Scientist: The target is a cysteine-rich CPCC domain-containing protein from Bacillales: MKYTCQCCGYKTLREGTRDSYDICKVCFWEDDLVQNEDPDFEGGANEVSLRQAQRNFKLFGVSEMIYKNNVVKPVVGGYAKDKNFNPL

The starting binder is a nanobody: QVQLVETGGGLVQPGGSLRLSCTASGFDFDNYRMHWVRQAPGKGLEWLSSIRPGNIGISYADSVKGRFTISRDNAKNTLYLQMNSLQPDDTAVYFCARMGYEYFPSKNDYWGQGTQVTVSS

A model of the two together, with the target as the first chain:
């Protein structure tokens, strides 16, 4: 079972969407309970907030530009987009 | 099942160096931040360093910054800690861990058995 990444909306996470700390291969967002529950919280597992990460993904395809070379395109990884995903 | 196995500990003289290894199995190693943590005799746990996949997002505790270097080889599912300029206060059991950023014990944390490092003349 794969779970939806809260940043990019692709089904990339293997161990859940709360405190698994799984790192999305599409956008490199690290699943962090605090940042998932407070989308404006900066400086958790991810330097940027979830809200900023979603904006970065829309513009640049990655949660933070420093990780642009550490991600894969969804089709290359075989990841499906969650059709019910609603960005912030 | 998640397994983490540390190796490379031992006895070393002050000023010496050691390289610790941690071999991971039972999970997709390349998806997780990894940590080194130590416990000196009679003391609590001390977080030392963490690293994200791709040898990026590296952080160190002030106590080891400049002396210790964390790295990983995702092809070998192995985490490393190069320890230089060791002093008696570095004597501890060293653990590798897959855990959260907040560094609180959790049921979602996974730890190795630890490897003993002893710095003594």
């Amino acid at each position: 079972m794969k779970y939806t990444c809260q940043c990019c909306g692709y089904k990339t996470l293997r161990e859940g969407t709360r405190d698994s700390y799984d790192i999305c291969k599409v956008c490199f967002w690290e699943d962090d309970l605090v940042q998932n529950e407070d989308p404006d919280f900066e400086g958790g597992a991810n330097e940027v907030s979830l809200r900023q990460a979603q904006r970065n993904f829309k513009l640049f395809g990655v949660s933070e530009m420093i990780y642009k070379n550490n991600v894969v395109k969804p089709v290359v990884g075989g990841y499906a987009k969650d059709k019910n995903f609603n960005p912030l | 099942q998640v397994q983490l196995v540390e190796t490379g500990g031992g006895l070393v003289q002050p000023g010496g160096s050691l390289r610790l290894s941690c071999t991971a199995s039972g999970f997709d190693f390349d998806n997780y931040r990894m940590h080194w943590v130590r416990q000196a005799p009679g003391k609590g746990l001390e977080w030392l360093s963490s690293i994200r996949p791709g040898n990026i997002g590296i952080s160190y505790a002030d106590s080891v910054k400049g002396r210790f270097t964390i790295s990983r080889d995702n092809a070998k599912n192995t985490l490393y800690l190069q320890m230089n300029s060791l002093q008696p206060d570095d004597t501890a059991v060293y653990f590798c861990a897959r855990m959260g950023y907040e560094y609180f014990p959790s049921k979602n944390d996974y730890w190795g058995q630890g490897t003993q490092v002893t710095v003594s003349s």

Which site are we looking at?

Colleague: It spans target strand residues Tyr21, Asp22, Ile23, Phe28, Glu30 and Asp32, and loop residues including Arg14, Glu15, Asp19, Lys25, Ala45 and Tyr67. Numbering runs sequentially along each chain, without an antibody scheme. However plausible, the structures and binding effects here are all computed, not measured.

Scientist: Each round mutates the parent, our best binder so far. Would histidine in place of Asn31, with phenylalanine in place of Arg33, make it better?

Colleague: These CDR1 residues have no assignable contacts, since the starting binder can't be reliably placed on the target. And probably not; the pair looks worse. The variant can't be placed either, so the cause is unclear.

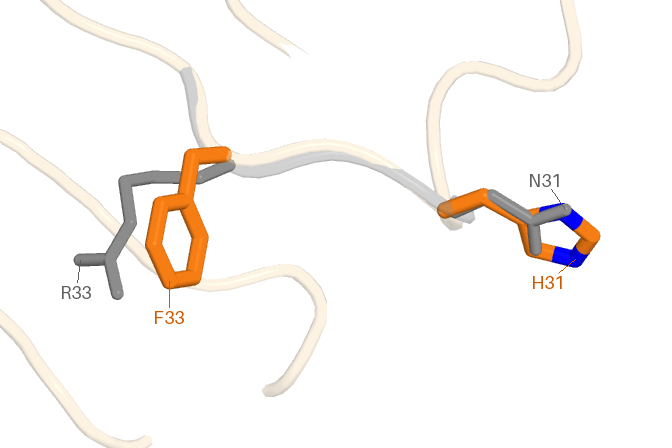
Histidine and phenylalanine replace Asn31 and Arg33, with the old binder overlaid on the new pose, old side chains gray, new ones orange and no target residue (blue in close-ups) near enough to draw. Here and below, any dashes link polar atoms that lie close in one sampled model; some don't hold up in repeat predictions, and the text doesn't count them.

Scientist: Does glutamate in place of Asp28, another CDR1 residue with unknown partners, reduce affinity?

Colleague: No, predicted affinity seems steady, and the parent stays. The mutation lengthens the side chain and keeps its charge, but the binder's position remains uncertain.

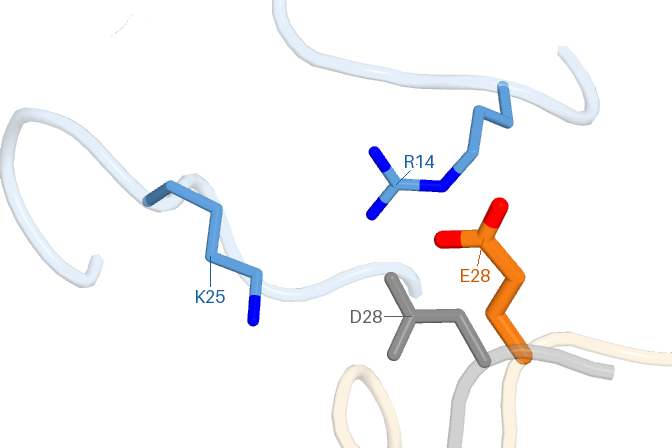
Glutamate replaces Asp28, with target Arg14 and Lys25.

Scientist: With serine in place of Asn31, whose contacts are still unknown, does the binder hold on more tightly?

Colleague: Seemingly yes, in the prediction, and this becomes the parent. A credible complex emerges, with Ser31 hydrogen-bonding backbone to backbone with target Ile23 and also bonding to target Lys25. A small polar side chain may let the two backbones approach comfortably.

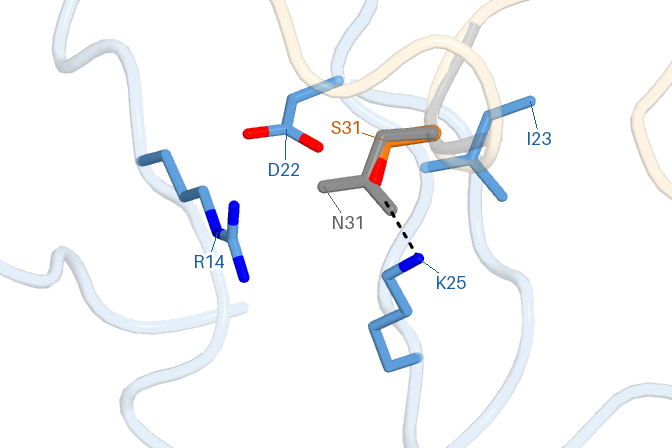
Serine replaces Asn31, with target Arg14, Asp22, Ile23 and Lys25.

Scientist: Binder Asp28 now rests against target Arg14 and forms salt bridges with it and Lys25. Assess whether threonine in its place damages binding.

Colleague: It does; predicted binding suffers, and the placement becomes unreliable. Since glutamate is tolerated in the earlier parent, negative charge beside those basic residues probably matters.

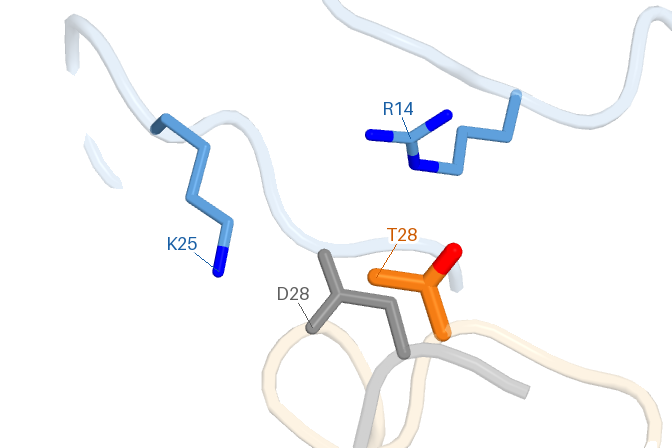
Threonine replaces Asp28, with target Arg14 and Lys25.

Scientist: In CDR2, Arg52 lies against target Phe28 and Tyr67, pairs with Glu30, and hydrogen-bonds to Asn46, Tyr67 and the Phe28 backbone. Would valine in its place make the binder better?

Colleague: Probably not; it looks worse, with no dependable arrangement predicted. Valine presumably lacks the reach and charge to serve those partners.

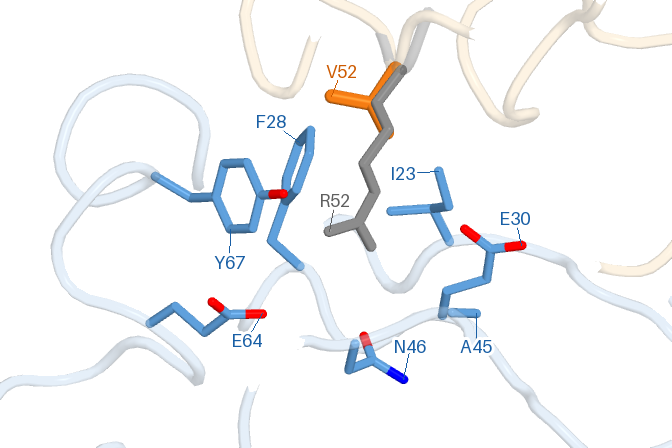
Valine replaces Arg52, with target Phe28, Glu30, Asn46 and Tyr67.

Scientist: In CDR3, Tyr103 touches target Asp32, Val34 and Gly44. Does phenylalanine in its place reduce affinity?

Colleague: No, computed affinity seems steady, and the parent keeps tyrosine. Phe103 makes no lasting target contact, which suggests that the old ones contribute little.

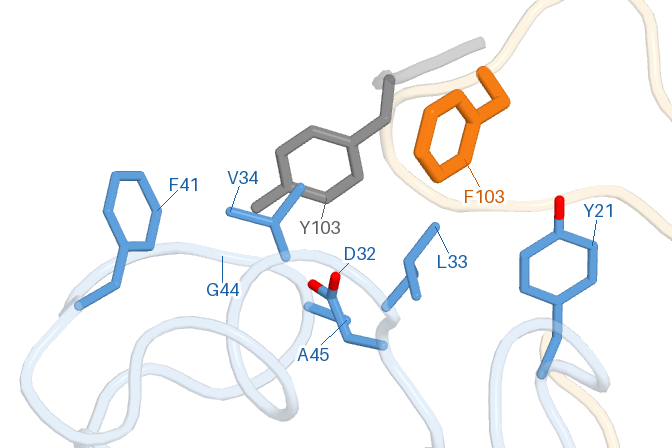
Phenylalanine replaces Tyr103, with target Asp32, Val34 and Gly44.

Scientist: CDR1's Tyr32 sits against target Tyr21 and Asp22 and hydrogen-bonds to Glu15, which also forms a salt bridge with CDR3's Arg98. With arginine in place of Tyr32 and tyrosine in place of Arg98, does the binder hold on more tightly?

Colleague: Seemingly not; its modelled grip loosens, and its position is no longer clear. Losing the salt bridge could contribute, but neither mutation can be blamed alone.

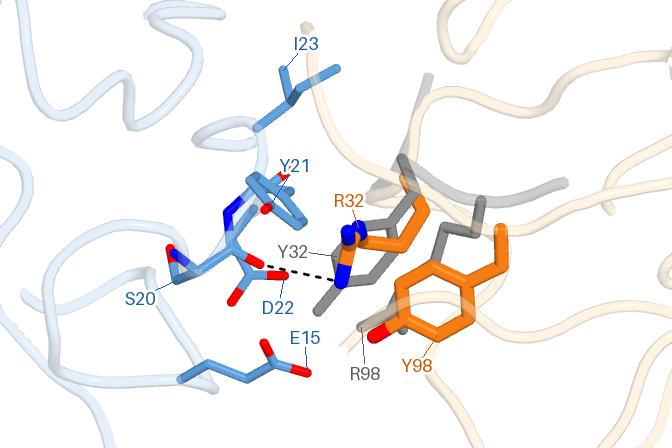
Arginine and tyrosine replace Tyr32 and Arg98, with target Glu15, Tyr21 and Asp22.

Scientist: Assess whether histidine in place of Tyr32, which has those same three partners, damages binding.

Colleague: It doesn't; predicted binding improves, giving a new parent. His32 keeps the hydrogen bond to target Glu15 and the contact with Asp22, but leaves Tyr21. A smaller polar ring may suit this acidic spot, though no added contact explains the gain.

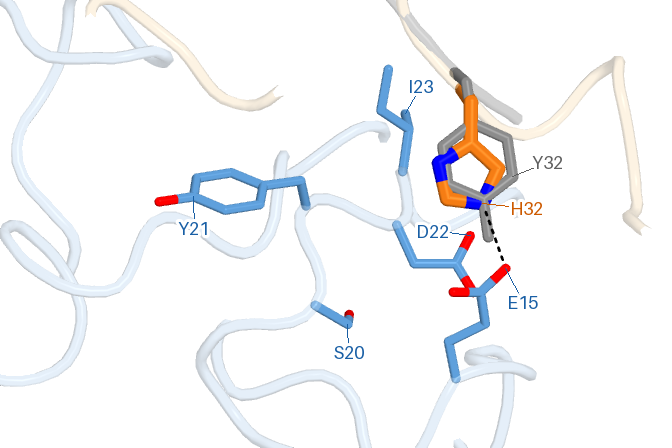
Histidine replaces Tyr32, with target Glu15, Tyr21 and Asp22.

Scientist: Would lysine in place of Ser31, which bonds to target Ile23 and Lys25, make the binder better?

Colleague: Probably not; it looks far worse, and no trustworthy complex is predicted. A long, positive side chain may be both crowded and repelled beside target Lys25.

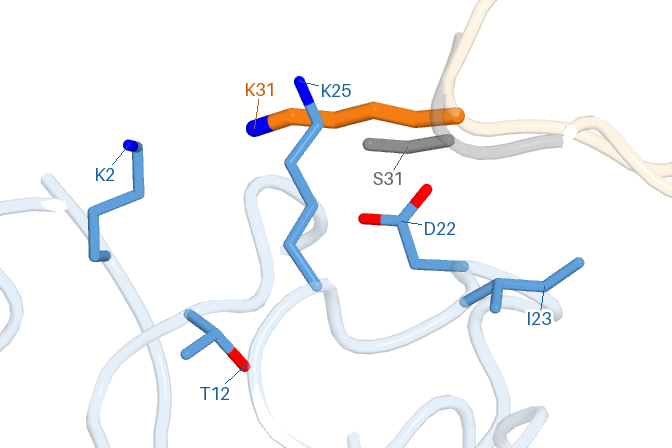
Lysine replaces Ser31, with target Asp22, Ile23 and Lys25.

Scientist: In this parent, Tyr103 only grazes target Asp32 and Val34. Does arginine in its place reduce affinity?

Colleague: No, predicted affinity seems steady, so the parent stands. Arg103 finds no consistent partner. Elsewhere, binder Asn108 gains a hydrogen bond to target Asp19, while binder Glu102 approaches the similarly charged target Asp32. Those changes may offset each other.

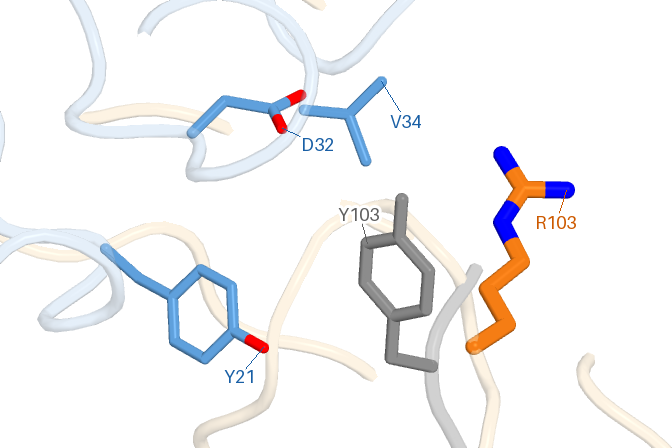
Arginine replaces Tyr103, with target Tyr21, Asp32 and Val34.

Scientist: With isoleucine in place of Ser31, the partner of target Ile23 and Lys25, does the binder hold on more tightly?

Colleague: Seemingly not; its predicted grip loosens greatly, and it can't be placed with confidence. Isoleucine is branched and has no hydroxyl, probably a poor match for a close polar contact.

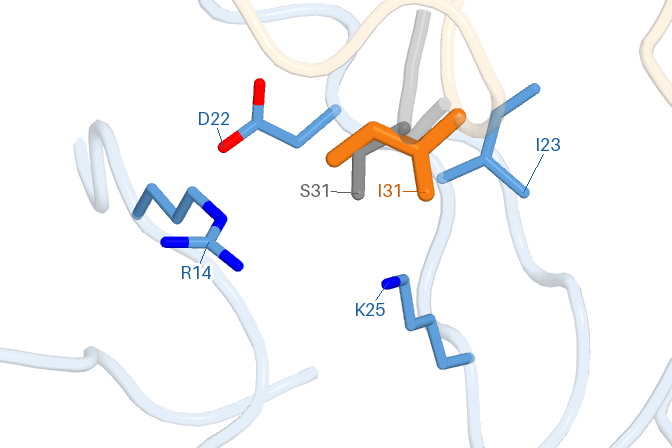
Isoleucine replaces Ser31, with target Arg14, Asp22, Ile23 and Lys25.

Scientist: CDR2's Ile56 nestles against target Phe28, Tyr67 and Asn70. Assess whether valine in its place damages binding.

Colleague: It doesn't; modelled binding improves, and valine is carried forward. It touches the same three residues, so the contacts don't explain the gain. Perhaps the shorter hydrophobic side chain fits this largely aromatic patch more easily.

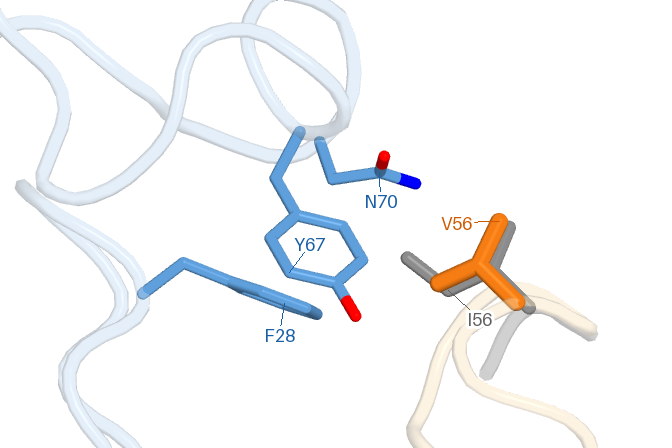
Valine replaces Ile56, with target Phe28, Tyr67 and Asn70.

Scientist: Binder Ser31 still bonds to target Ile23 and Lys25, while CDR3's Glu102 has no stable partner. Would glutamate in place of Ser31, with arginine in place of Glu102, make the binder better?

Colleague: Probably not; the prediction looks far worse. Glu31 forms salt bridges with target Arg14 and Lys25 but loses the backbone bond, and Arg102 remains unengaged. Binder Asp28 loses its packing against target Arg14 and its bridge to Lys25, while binder His32 switches its hydrogen bond from target Glu15 to Arg14. Glu31 may be competing for Asp28's partners, though the two mutations' effects aren't separated.

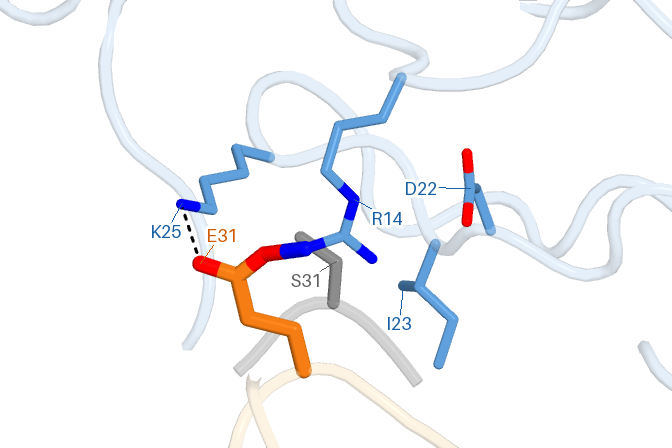
Glutamate replaces Ser31, with target Arg14, Asp22, Ile23 and Lys25.

Scientist: Starting from those same serine hydrogen bonds, does valine in place of Ser31 reduce affinity?

Colleague: Yes, predicted affinity seems to fall sharply. Val31 keeps the backbone bond to target Ile23 but merely leans on Lys25, and binder Tyr101 gains a bond to the backbone of target Gly43. Backbone pairing apparently isn't enough when a branched, nonpolar side chain replaces serine.

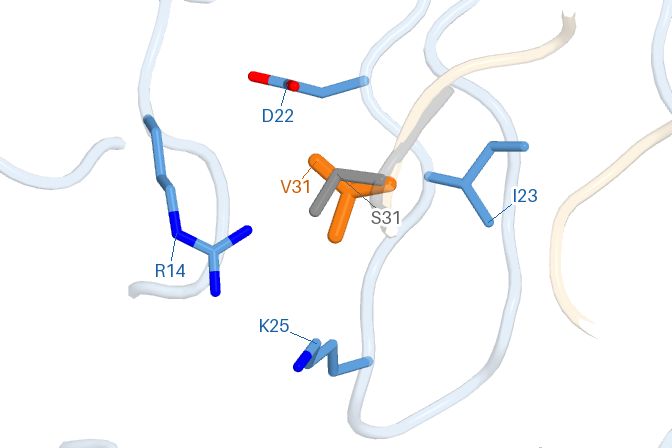
Valine replaces Ser31, with target Arg14, Asp22, Ile23 and Lys25.

Scientist: And with the original asparagine in place of Ser31, facing target Ile23 and Lys25, does the binder hold on more tightly?

Colleague: Seemingly not; its computed grip loosens. Asn31 makes both hydrogen bonds, but binder Asp28 loses its bridge to target Lys25, and binder Pro53 leaves target Phe28. Even modest extra bulk may shift the surrounding interface.

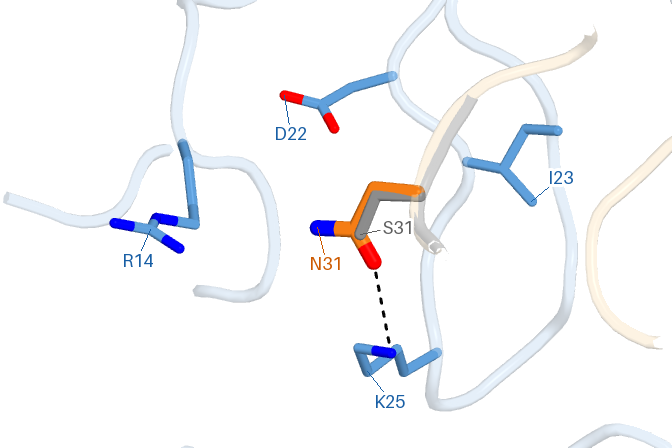
Asparagine replaces Ser31, with target Arg14, Asp22, Ile23 and Lys25.

Scientist: Binder Arg52 now touches and hydrogen-bonds to target Phe28 and Tyr67, and pairs with Glu30. Assess whether glutamine in its place damages binding.

Colleague: It does; predicted binding suffers. Gln52 still touches both aromatic residues and bonds to target Tyr67, but loses the Phe28 backbone bond and offers Glu30 only a neutral hydrogen bond. That points to a need for positive charge.

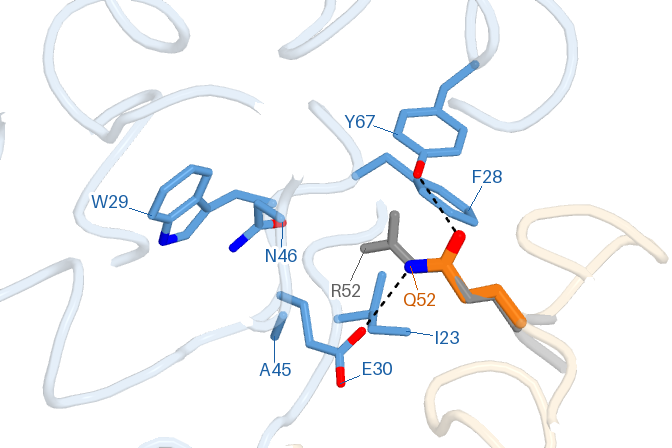
Glutamine replaces Arg52, with target Phe28, Glu30 and Tyr67.

Scientist: The parent keeps those Arg52 contacts, and its Asn108, in CDR3, hydrogen-bonds to target Asp19, including the backbone. Would lysine in place of Arg52, with arginine in place of Asn108, make it better?

Colleague: Probably, yes; the prediction improves, and both enter the parent. Lys52 keeps the salt bridge to target Glu30, lies against Ile23, Phe28 and Tyr67, and bonds to Tyr67 and the Ala45 backbone. Arg108 keeps the backbone bond to target Asp19, adds a salt bridge to it, and rests against it and Ser20. Binder Pro53 loses contact with target Phe28. Matching both acids with positive charges plausibly helps, but neither mutation can take the credit alone.

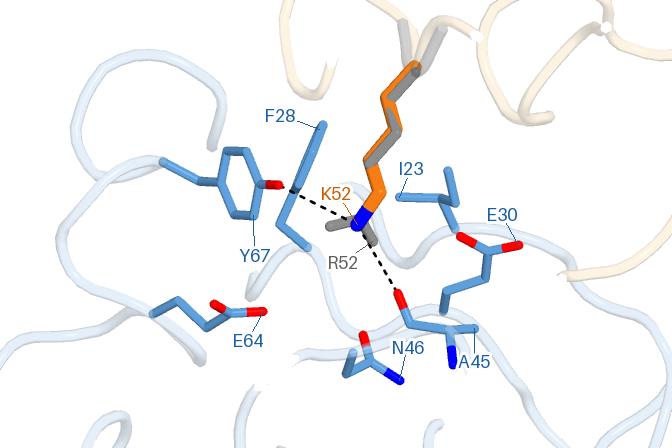
Lysine replaces Arg52, with target Ile23, Phe28, Glu30, Ala45 and Tyr67.

Scientist: CDR3's Phe104 has no persistent target contact. Does arginine in its place reduce affinity?

Colleague: No, modelled affinity seems steady, and the parent keeps phenylalanine. Arg104 does form a salt bridge with target Asp32, but the cost of taking both charges out of water may cancel the benefit.

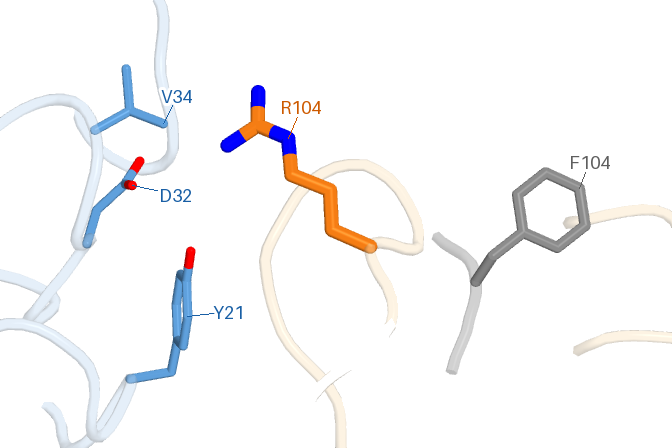
Arginine replaces Phe104, with the old binder overlaid on the new pose beside target Tyr21, Asp32 and Val34.

Scientist: Binder Lys52 engages target Ile23, Phe28, Glu30, Ala45 and Tyr67. With phenylalanine in its place, does the binder hold on more tightly?

Colleague: Seemingly not; its predicted grip loosens greatly. Phe52 touches target Phe28 and Tyr67 but makes none of the polar links, and binder Arg33 stops packing against target Glu30. Binder Pro53, Tyr101 and Tyr103 gain contacts with target Phe28, Tyr21 and Asp32, respectively, without making up the loss. As with valine and glutamine, the missing charge is a likely cause.

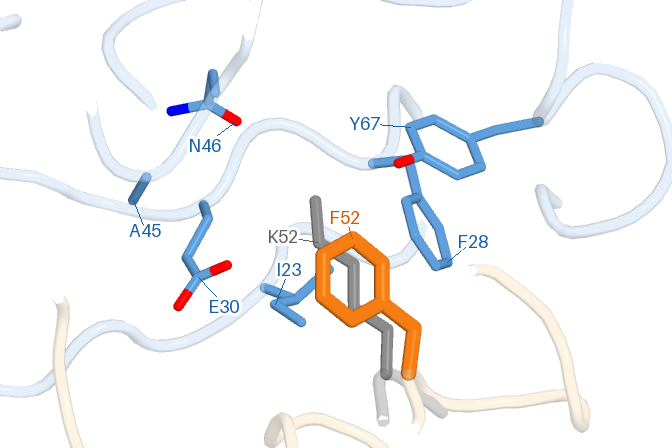
Phenylalanine replaces Lys52, with target Ile23, Phe28, Glu30, Ala45 and Tyr67.

Scientist: Which design comes out best overall?

Colleague: The one carrying Ser31, His32, Lys52, Val56 and Arg108. It is predicted to be far better than the start, with a confidently modelled interface: QVQLVETGGGLVQPGGSLRLSCTASGFDFDSHRMHWVRQAPGKGLEWLSSIKPGNVGISYADSVKGRFTISRDNAKNTLYLQMNSLQPDDTAVYFCARMGYEYFPSKRDYWGQGTQVTVSS

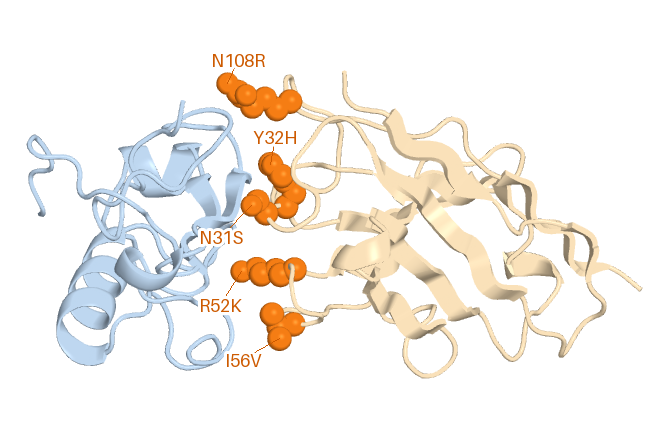
The final complex, with the target pale blue, the binder pale orange and side chains that differ from the start as orange spheres.

Scientist: So what does this target want from a binder?

Colleague: In CDR1, the predictions favor an acid at position 28, facing target Arg14 and Lys25, and a small polar serine at 31, where the backbone pairs with target Ile23. At binder position 32, they prefer histidine to tyrosine against target Asp22.

In CDR2, they favor a long, positive side chain at 52, able to lie along target Phe28 and Tyr67 while reaching Glu30. A compact valine at binder position 56 covers the same aromatic patch. Binder Arg33, Arg98 and Arg108 meet target Glu30, Glu15 and Asp19, respectively, though none is tested alone.

They argue against bulkier or nonpolar residues at binder position 31 and against removing the charge at 28 or 52. Positions 103 and 104 tolerate the mutations tried without gaining from them, even when a new salt bridge forms.